Student: How does a binder grip a surface where leucine, isoleucine and tryptophan lie among arginines and glutamates? It has to cover greasy groups while accommodating the charges beside them. Our target is an NlpC/P60 domain-containing protein.

The target sequence is: MSATVVEAARAFLGTPYRHQASTIGAGCDCLGLLRGVWRQLYGDEPMAVPAYRADMRDPLNAAALRLAAERFLLAETGPLEAGQVLLFRLNGAAEPKHCGILVSADRFIHAQERLGVIEANLTEGWSARISGRFRFPDLPLPSGERSERSDG

The starting minibinder, 83 residues long, is: SKPIPYLEPEIDAKIKEMLDLYLAGKVDEARKVALEFLGISESEVTDDELDFRLFQILSHYAQIANMRTAAAGGGGAKKIVKR

Predicted structure:
Amino acid sequence: MSATVVEAARAFLGTPYRHQASTIGAGCDCLGLLRGVWRQLYGDEPMAVPAYRADMRDPLNAAALRLAAERFLLAETGPLEAGQVLLFRLNGAAEPKHCGILVSADRFIHAQERLGVIEANLTEGWSARISGRFRFPDLPLPSGERSERSDG
Amino acid sequence: SKPIPYLEPEIDAKIKEMLDLYLAGKVDEARKVALEFLGISESEVTDDELDFRLFQILSHYAQIANMRTAAAGGGGAKKIVKR
Repeated sequence: MSATVVEAARAFLGTPYRHQASTIGAGCDCLGLLRGVWRQLYGDEPMAVPAYRADMRDPLNAAALRLAAERFLLAETGPLEAGQVLLFRLNGAAEPKHCGILVSADRFIHAQERLGVIEANLTEGWSARISGRFRFPDLPLPSGERSERSDG
Repeated sequence: SKPIPYLEPEIDAKIKEMLDLYLAGKVDEARKVALEFLGISESEVTDDELDFRLFQILSHYAQIANMRTAAAGGGGAKKIVKR
């Protein structure tokens, strides 16, 4: 799973930054990177773009990134590992406004304005801004449907 | 041995201007260059949002500058943005 997540994220490297986009080579924003990886893993998208219109400065959207991560991903408390999703807060803000995907314990991929999708070091400055960590589930179903795995 | 990320010369120069101003303690001037670089006005962002974007830009450039120094065979690392 983690190698598949990293491979999907790396496919976006070099994609220009574009608000509310999620298309390799054409445009991507931070949530668009997560959406693109989700589609690669599971073949569909769990969340509509309008619910996250990108202006998280609007109080109605302030928690959108955190709530989406909590709804669709699994919280992570173990060691930093490739394939984990990081949520980052702004200085002084409680809610995360940015995100990225670990490719190792000390590097991550994210979409950065004017630079596009890039790989960066997880420096002390970035680490201090982590407000949540998650991983992609093995199956996308919220109920944990496992009927094909039942011996039953 | 990771390859050093490429920056277009115009982008490289603009970010270097931001970093030089920031390291000189001219944070307000660095912020103005960041607004120009991002193509946004001061009224479109809060101070915290602009400061985060400045952190993102300078952190990536400091990483590149350190990689360039290491590749040149022994120049000391420049002070990097840590916060």

Tutor: Every structure and binding effect here comes from a prediction model, not a laboratory experiment. Each mutant is compared with the parent sequence, meaning the best design so far. Mutations are always in the binder.

Student: His60, in helix 3, rests against the target's Leu115 and Ile118. What does p.His60Arg do?

Tutor: Predicted affinity decreases sharply, and no reliable bound arrangement emerges. A long, charged side chain probably suits this hydrophobic patch poorly.

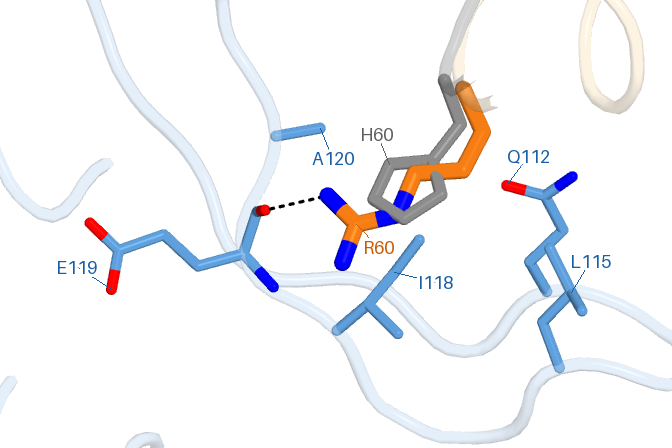
The p.His60Arg site, with the old side chain gray, the new one orange, and target residues including Leu115 and Ile118 blue. Throughout, dashed lines are the polar contacts of just the one model drawn; the text counts only contacts that most of the models share.

Student: Glu49, in the same helix, touches the target's Leu90 and forms a salt bridge with its Arg57. What about p.Glu49His?

Tutor: It is predicted to weaken binding greatly, leaving the binder's placement uncertain. Losing a negative charge near arginine may be responsible.

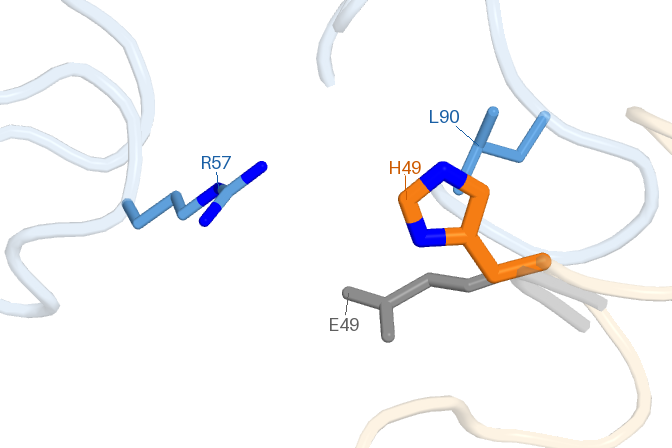
The p.Glu49His site with target Arg57 and Leu90.

Student: Phe37, in helix 2, lies against target Arg114 and makes a backbone hydrogen bond to it. How does p.Phe37Val fare?

Tutor: Predicted affinity decreases steeply, with no dependable model of the complex. Valine presumably cannot replace the broad ring against arginine.

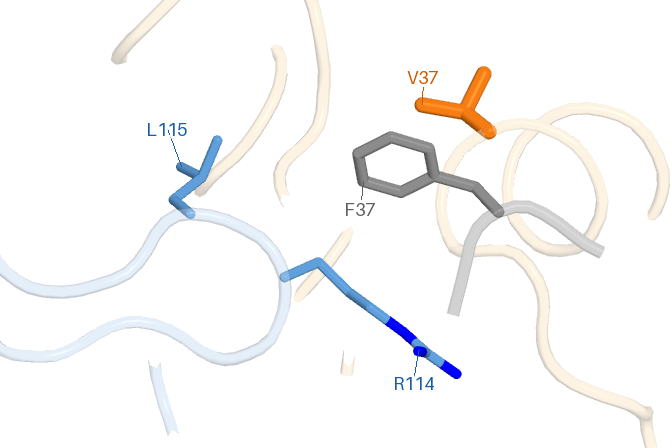
The p.Phe37Val site with target Arg114 and Leu115.

Student: Loop residue Glu44 makes a backbone hydrogen bond to target Arg57. What follows from p.Glu44Leu?

Tutor: Predicted affinity is essentially unchanged, so the parent sequence stays. Leu44 has no lasting contact, while binder Asp48 now meets target Leu90. The hydrogen bond appears dispensable.

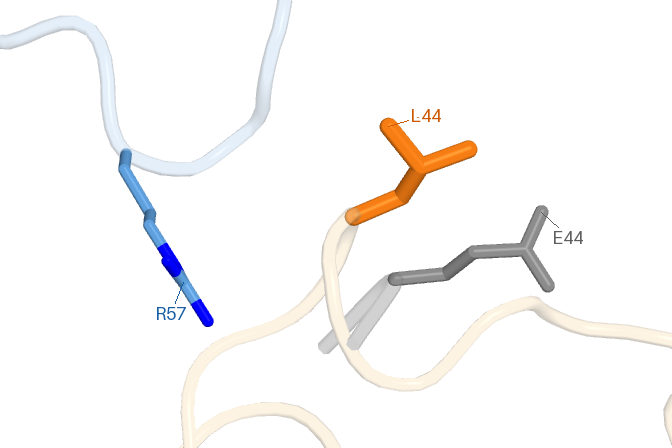
The p.Glu44Leu site with target Arg57.

Student: Gln63, in helix 3, touches target Ala120 and Asn121, hydrogen bonding to the latter's backbone. And p.Gln63Glu?

Tutor: Predicted affinity increases, and this mutant becomes the parent sequence. Glutamate, similar in shape, keeps those contacts and adds a salt bridge to target Arg107, the likely source of the gain. Binder Asp48 also settles against target Leu90.

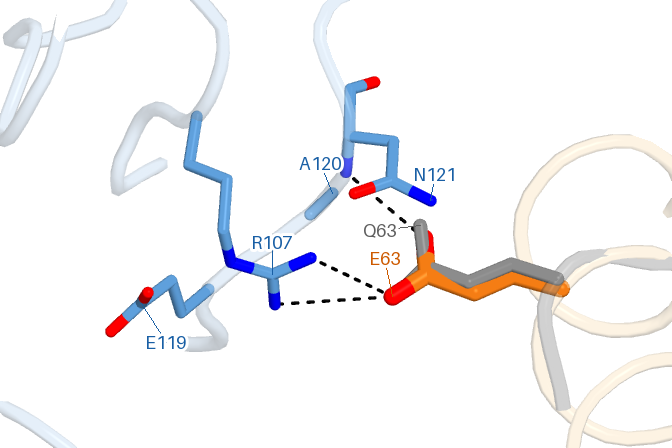
The p.Gln63Glu site with target Arg107, Glu119, Ala120 and Asn121.

Student: Loop residue Lys2 now pairs with target Glu119 but also lies against the like-charged Arg107. What does p.Lys2Leu change?

Tutor: Predicted affinity stays about level, and Lys2 is retained. Leucine still leans on target Arg107; losing both the repulsion and the salt bridge may roughly cancel.

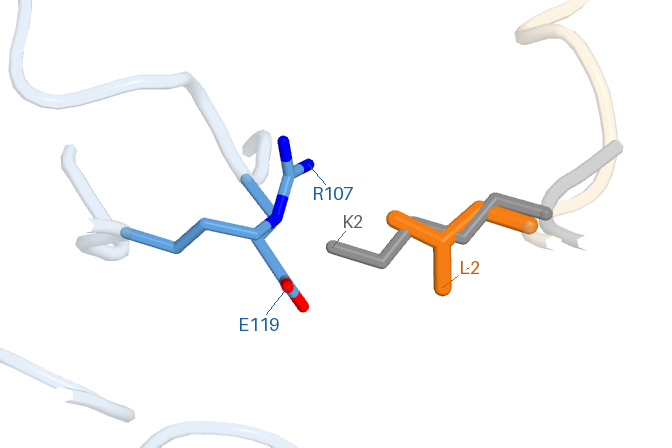
The p.Lys2Leu site with target Arg107 and Glu119.

Student: Asp48, in helix 3, touches target Leu90. What about p.Asp48Ser?

Tutor: That is predicted to weaken binding. The binder shifts, and Ser48 only grazes target Arg129. Binder Glu49 gains a salt bridge to that arginine, but Phe52 leaves target Leu90 and His98, and binder Leu38 leaves target Glu113. Aspartate may help maintain the more favorable orientation.

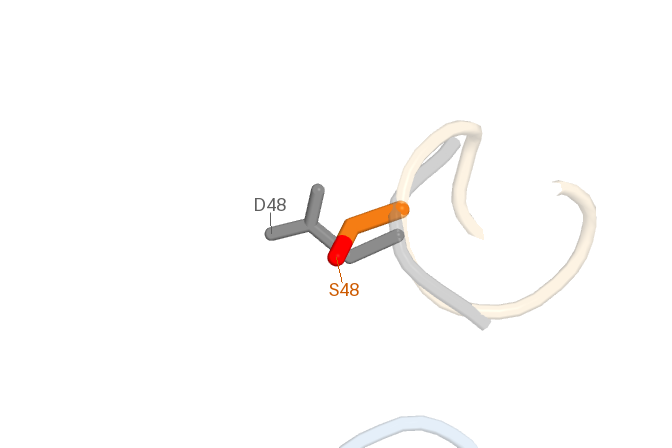
The p.Asp48Ser site, with the old binder superimposed on the new pose.

Student: Suppose p.Lys2Asn comes with p.Ile11Val. Lys2 contacts target Arg107 and Glu119, while Ile11, in helix 1, just brushes target Arg114 and Leu115.

Tutor: Predicted affinity decreases. Asn2 hardly reaches either partner, Val11 stays peripheral, and binder Asp48 picks up target Asn91. Lost packing at position 2 is a plausible cause, though this mutant cannot separate the mutations.

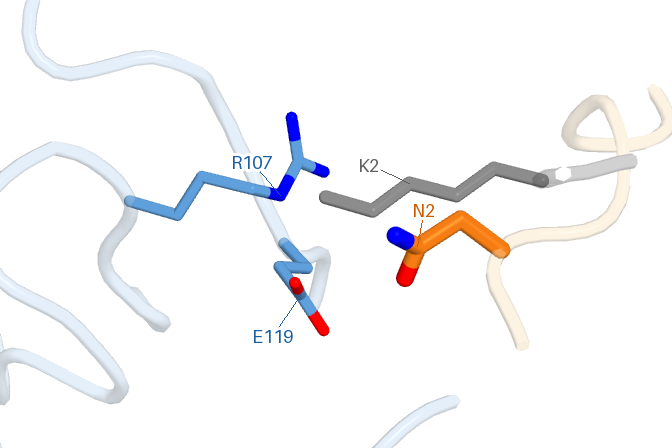
The p.Lys2Asn site with target Arg107 and Glu119.

Student: What happens with p.Ile11Arg alone, at that same lightly touching position?

Tutor: It is predicted to weaken binding severely. Arg11 brings positive charge near target Arg114, suggesting repulsion, and binder Leu38 loses contact with target Glu113.

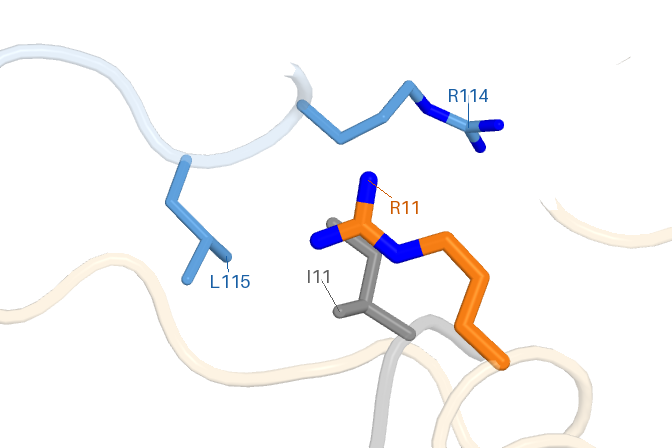
The p.Ile11Arg site with target Arg114 and Leu115.

Student: Phe55, in helix 3, covers target Gly125, Trp126 and Arg129. How does p.Phe55Trp compare?

Tutor: Predicted affinity decreases. Tryptophan touches the same residues, although binder Asp48 parts from target Leu90. The contacts offer no clear explanation.

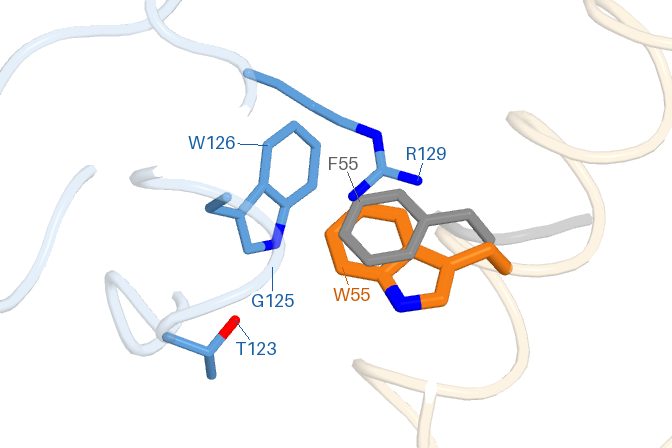
The p.Phe55Trp site with target Thr123, Gly125, Trp126 and Arg129.

Student: Returning to the ring against target Arg114, what does p.Phe37Asn do?

Tutor: The decrease in predicted affinity is large, and the binder cannot be placed reliably. Polar asparagine and nonpolar valine fare alike, which points to a need for a large, flat side chain.

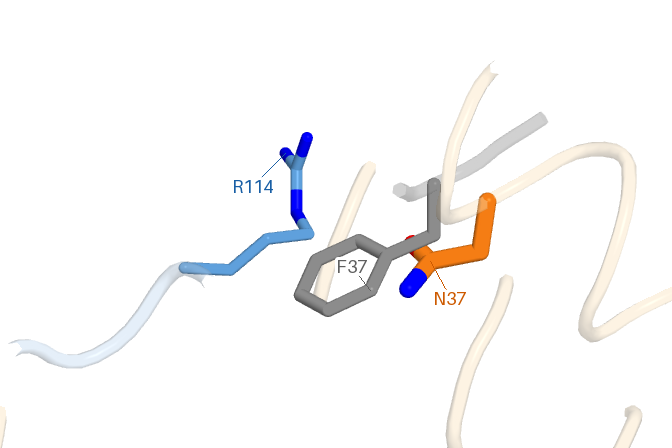
The p.Phe37Asn site with target Arg114.

Student: And p.Phe55Tyr, adding a hydroxyl to the ring over target Gly125, Trp126 and Arg129?

Tutor: It is predicted to weaken binding. The binder moves, Tyr55 has no persistent contact, and binder Asp48 and Phe52 both leave target Leu90, although Glu49 reaches target Asn91. Taken with tryptophan, this suggests little tolerance for a larger, more polar ring.

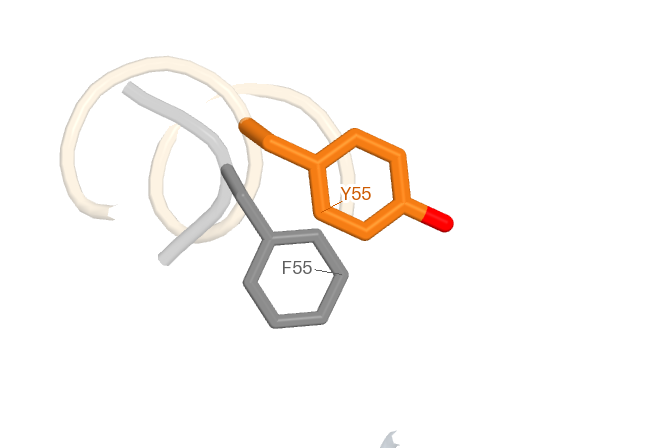
The p.Phe55Tyr site, with the old binder overlaid on the new pose.

Student: Gln56, in helix 3, touches target Gln112 and Trp126, with a backbone hydrogen bond to Gln112 and another hydrogen bond to target His98. What about p.Gln56Thr?

Tutor: Predicted affinity decreases, despite new contacts elsewhere with target Lys97 and Phe88. Of the old partners, Thr56 keeps only Trp126, probably because it lacks glutamine's reach.

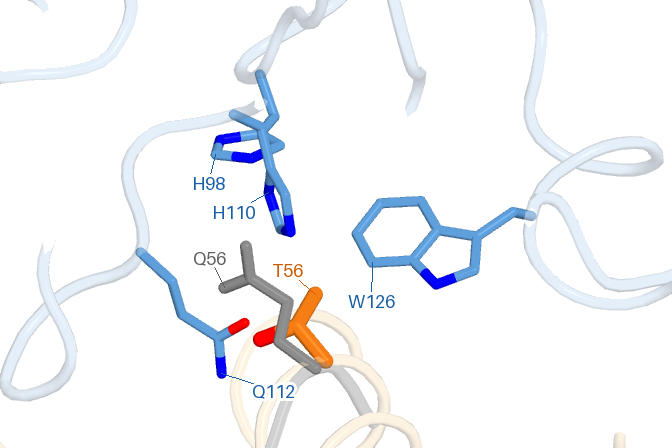
The p.Gln56Thr site with target His98, His110, Gln112 and Trp126.

Student: Ile15, in helix 1, makes no consistent target contact. What does p.Ile15Met do?

Tutor: Predicted affinity increases greatly, and the mutation joins Glu63 in the parent sequence. Met15 reaches target Leu115, so its longer, flexible side chain probably buries more hydrophobic surface. Binder Gln56 loses its hydrogen bond to target His98, which therefore seems inessential.

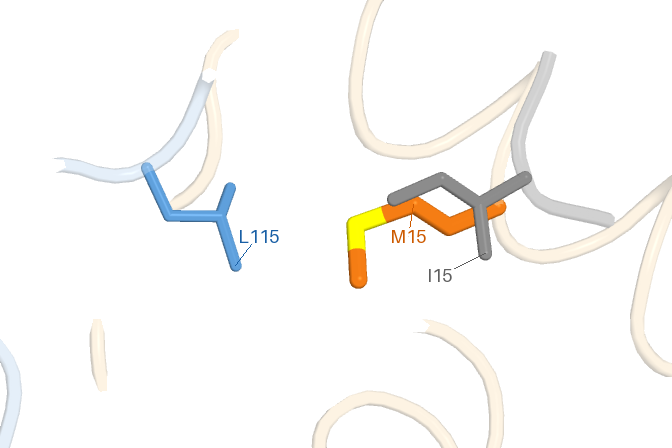
The p.Ile15Met site with target Leu115.

Student: Ile11 still skims target Arg114 and Leu115. How does p.Ile11Val do by itself?

Tutor: Predicted affinity hardly moves, so Ile11 stays. Valine makes the same glancing contacts. That points to Asn2 as the trouble in the earlier pair, though the parent sequence has since changed.

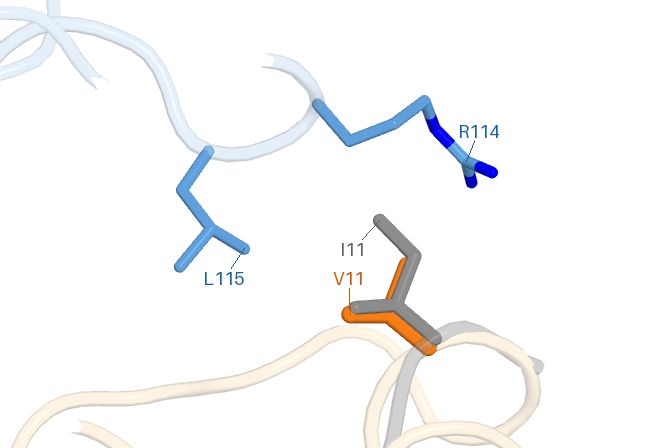
The p.Ile11Val site with target Arg114 and Leu115.

Student: Consider p.Phe37Trp with p.Lys82Ile. Phe37 rests on target Arg114, while the binder's loop residue Lys82 has no stable target partner.

Tutor: Together they are predicted to strengthen binding, and both are kept. Trp37 preserves the packing and backbone hydrogen bond, while Ile82 only grazes target Gly125. A broader ring against arginine would fit the valine and asparagine results, but neither mutation can be credited alone.

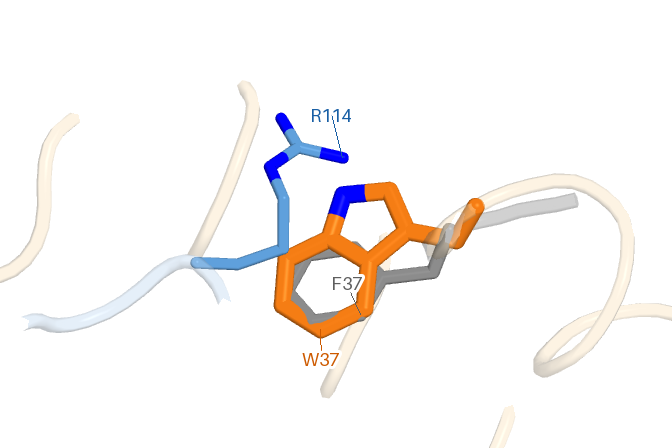
The p.Phe37Trp site with target Arg114.

Student: Which design ranks highest overall?

Tutor: The one carrying p.Ile15Met, p.Phe37Trp, p.Gln63Glu and p.Lys82Ile. Its predicted affinity is far above that of the start, and its interface is modelled with confidence.

Its sequence is: SKPIPYLEPEIDAKMKEMLDLYLAGKVDEARKVALEWLGISESEVTDDELDFRLFQILSHYAEIANMRTAAAGGGGAKKIVIR

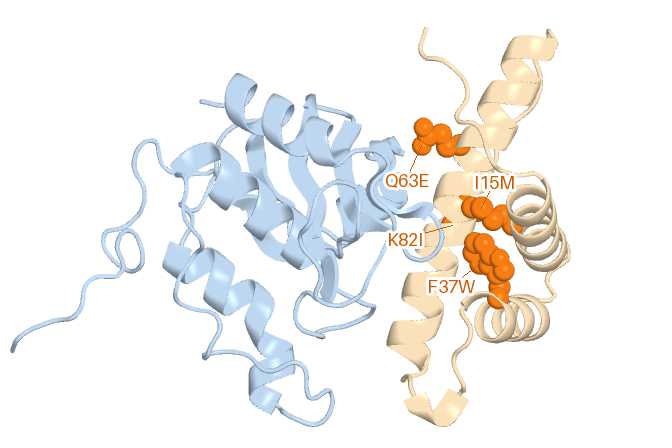
The final complex, with the target pale blue, the binder pale orange, and side chains that differ from the start as orange spheres.

Student: So what does this target want from a binder?

Tutor: The predictions favor an interface built around helix 3. Binder Phe52 and Phe55 cover target Trp126 and Arg129, Gln56 reaches target Gln112, and His60 lies on target Leu115 and Ile118. Around them, Asp48 and Glu49 meet target Leu90, Arg53 pairs with target Glu113, and Glu63 pairs with target Arg107. From the other helices, the predictions favor a long, nonpolar methionine at position 15 against target Leu115 and a large aromatic ring at 37 against target Arg114.

They disfavor arginine at binder positions 11 and 60, small side chains at 37, and tyrosine or tryptophan at 55. Serine at 48, histidine at 49 and threonine at 56 also lower predicted affinity, whereas leucine at 2 or 44 and valine at 11 make little difference.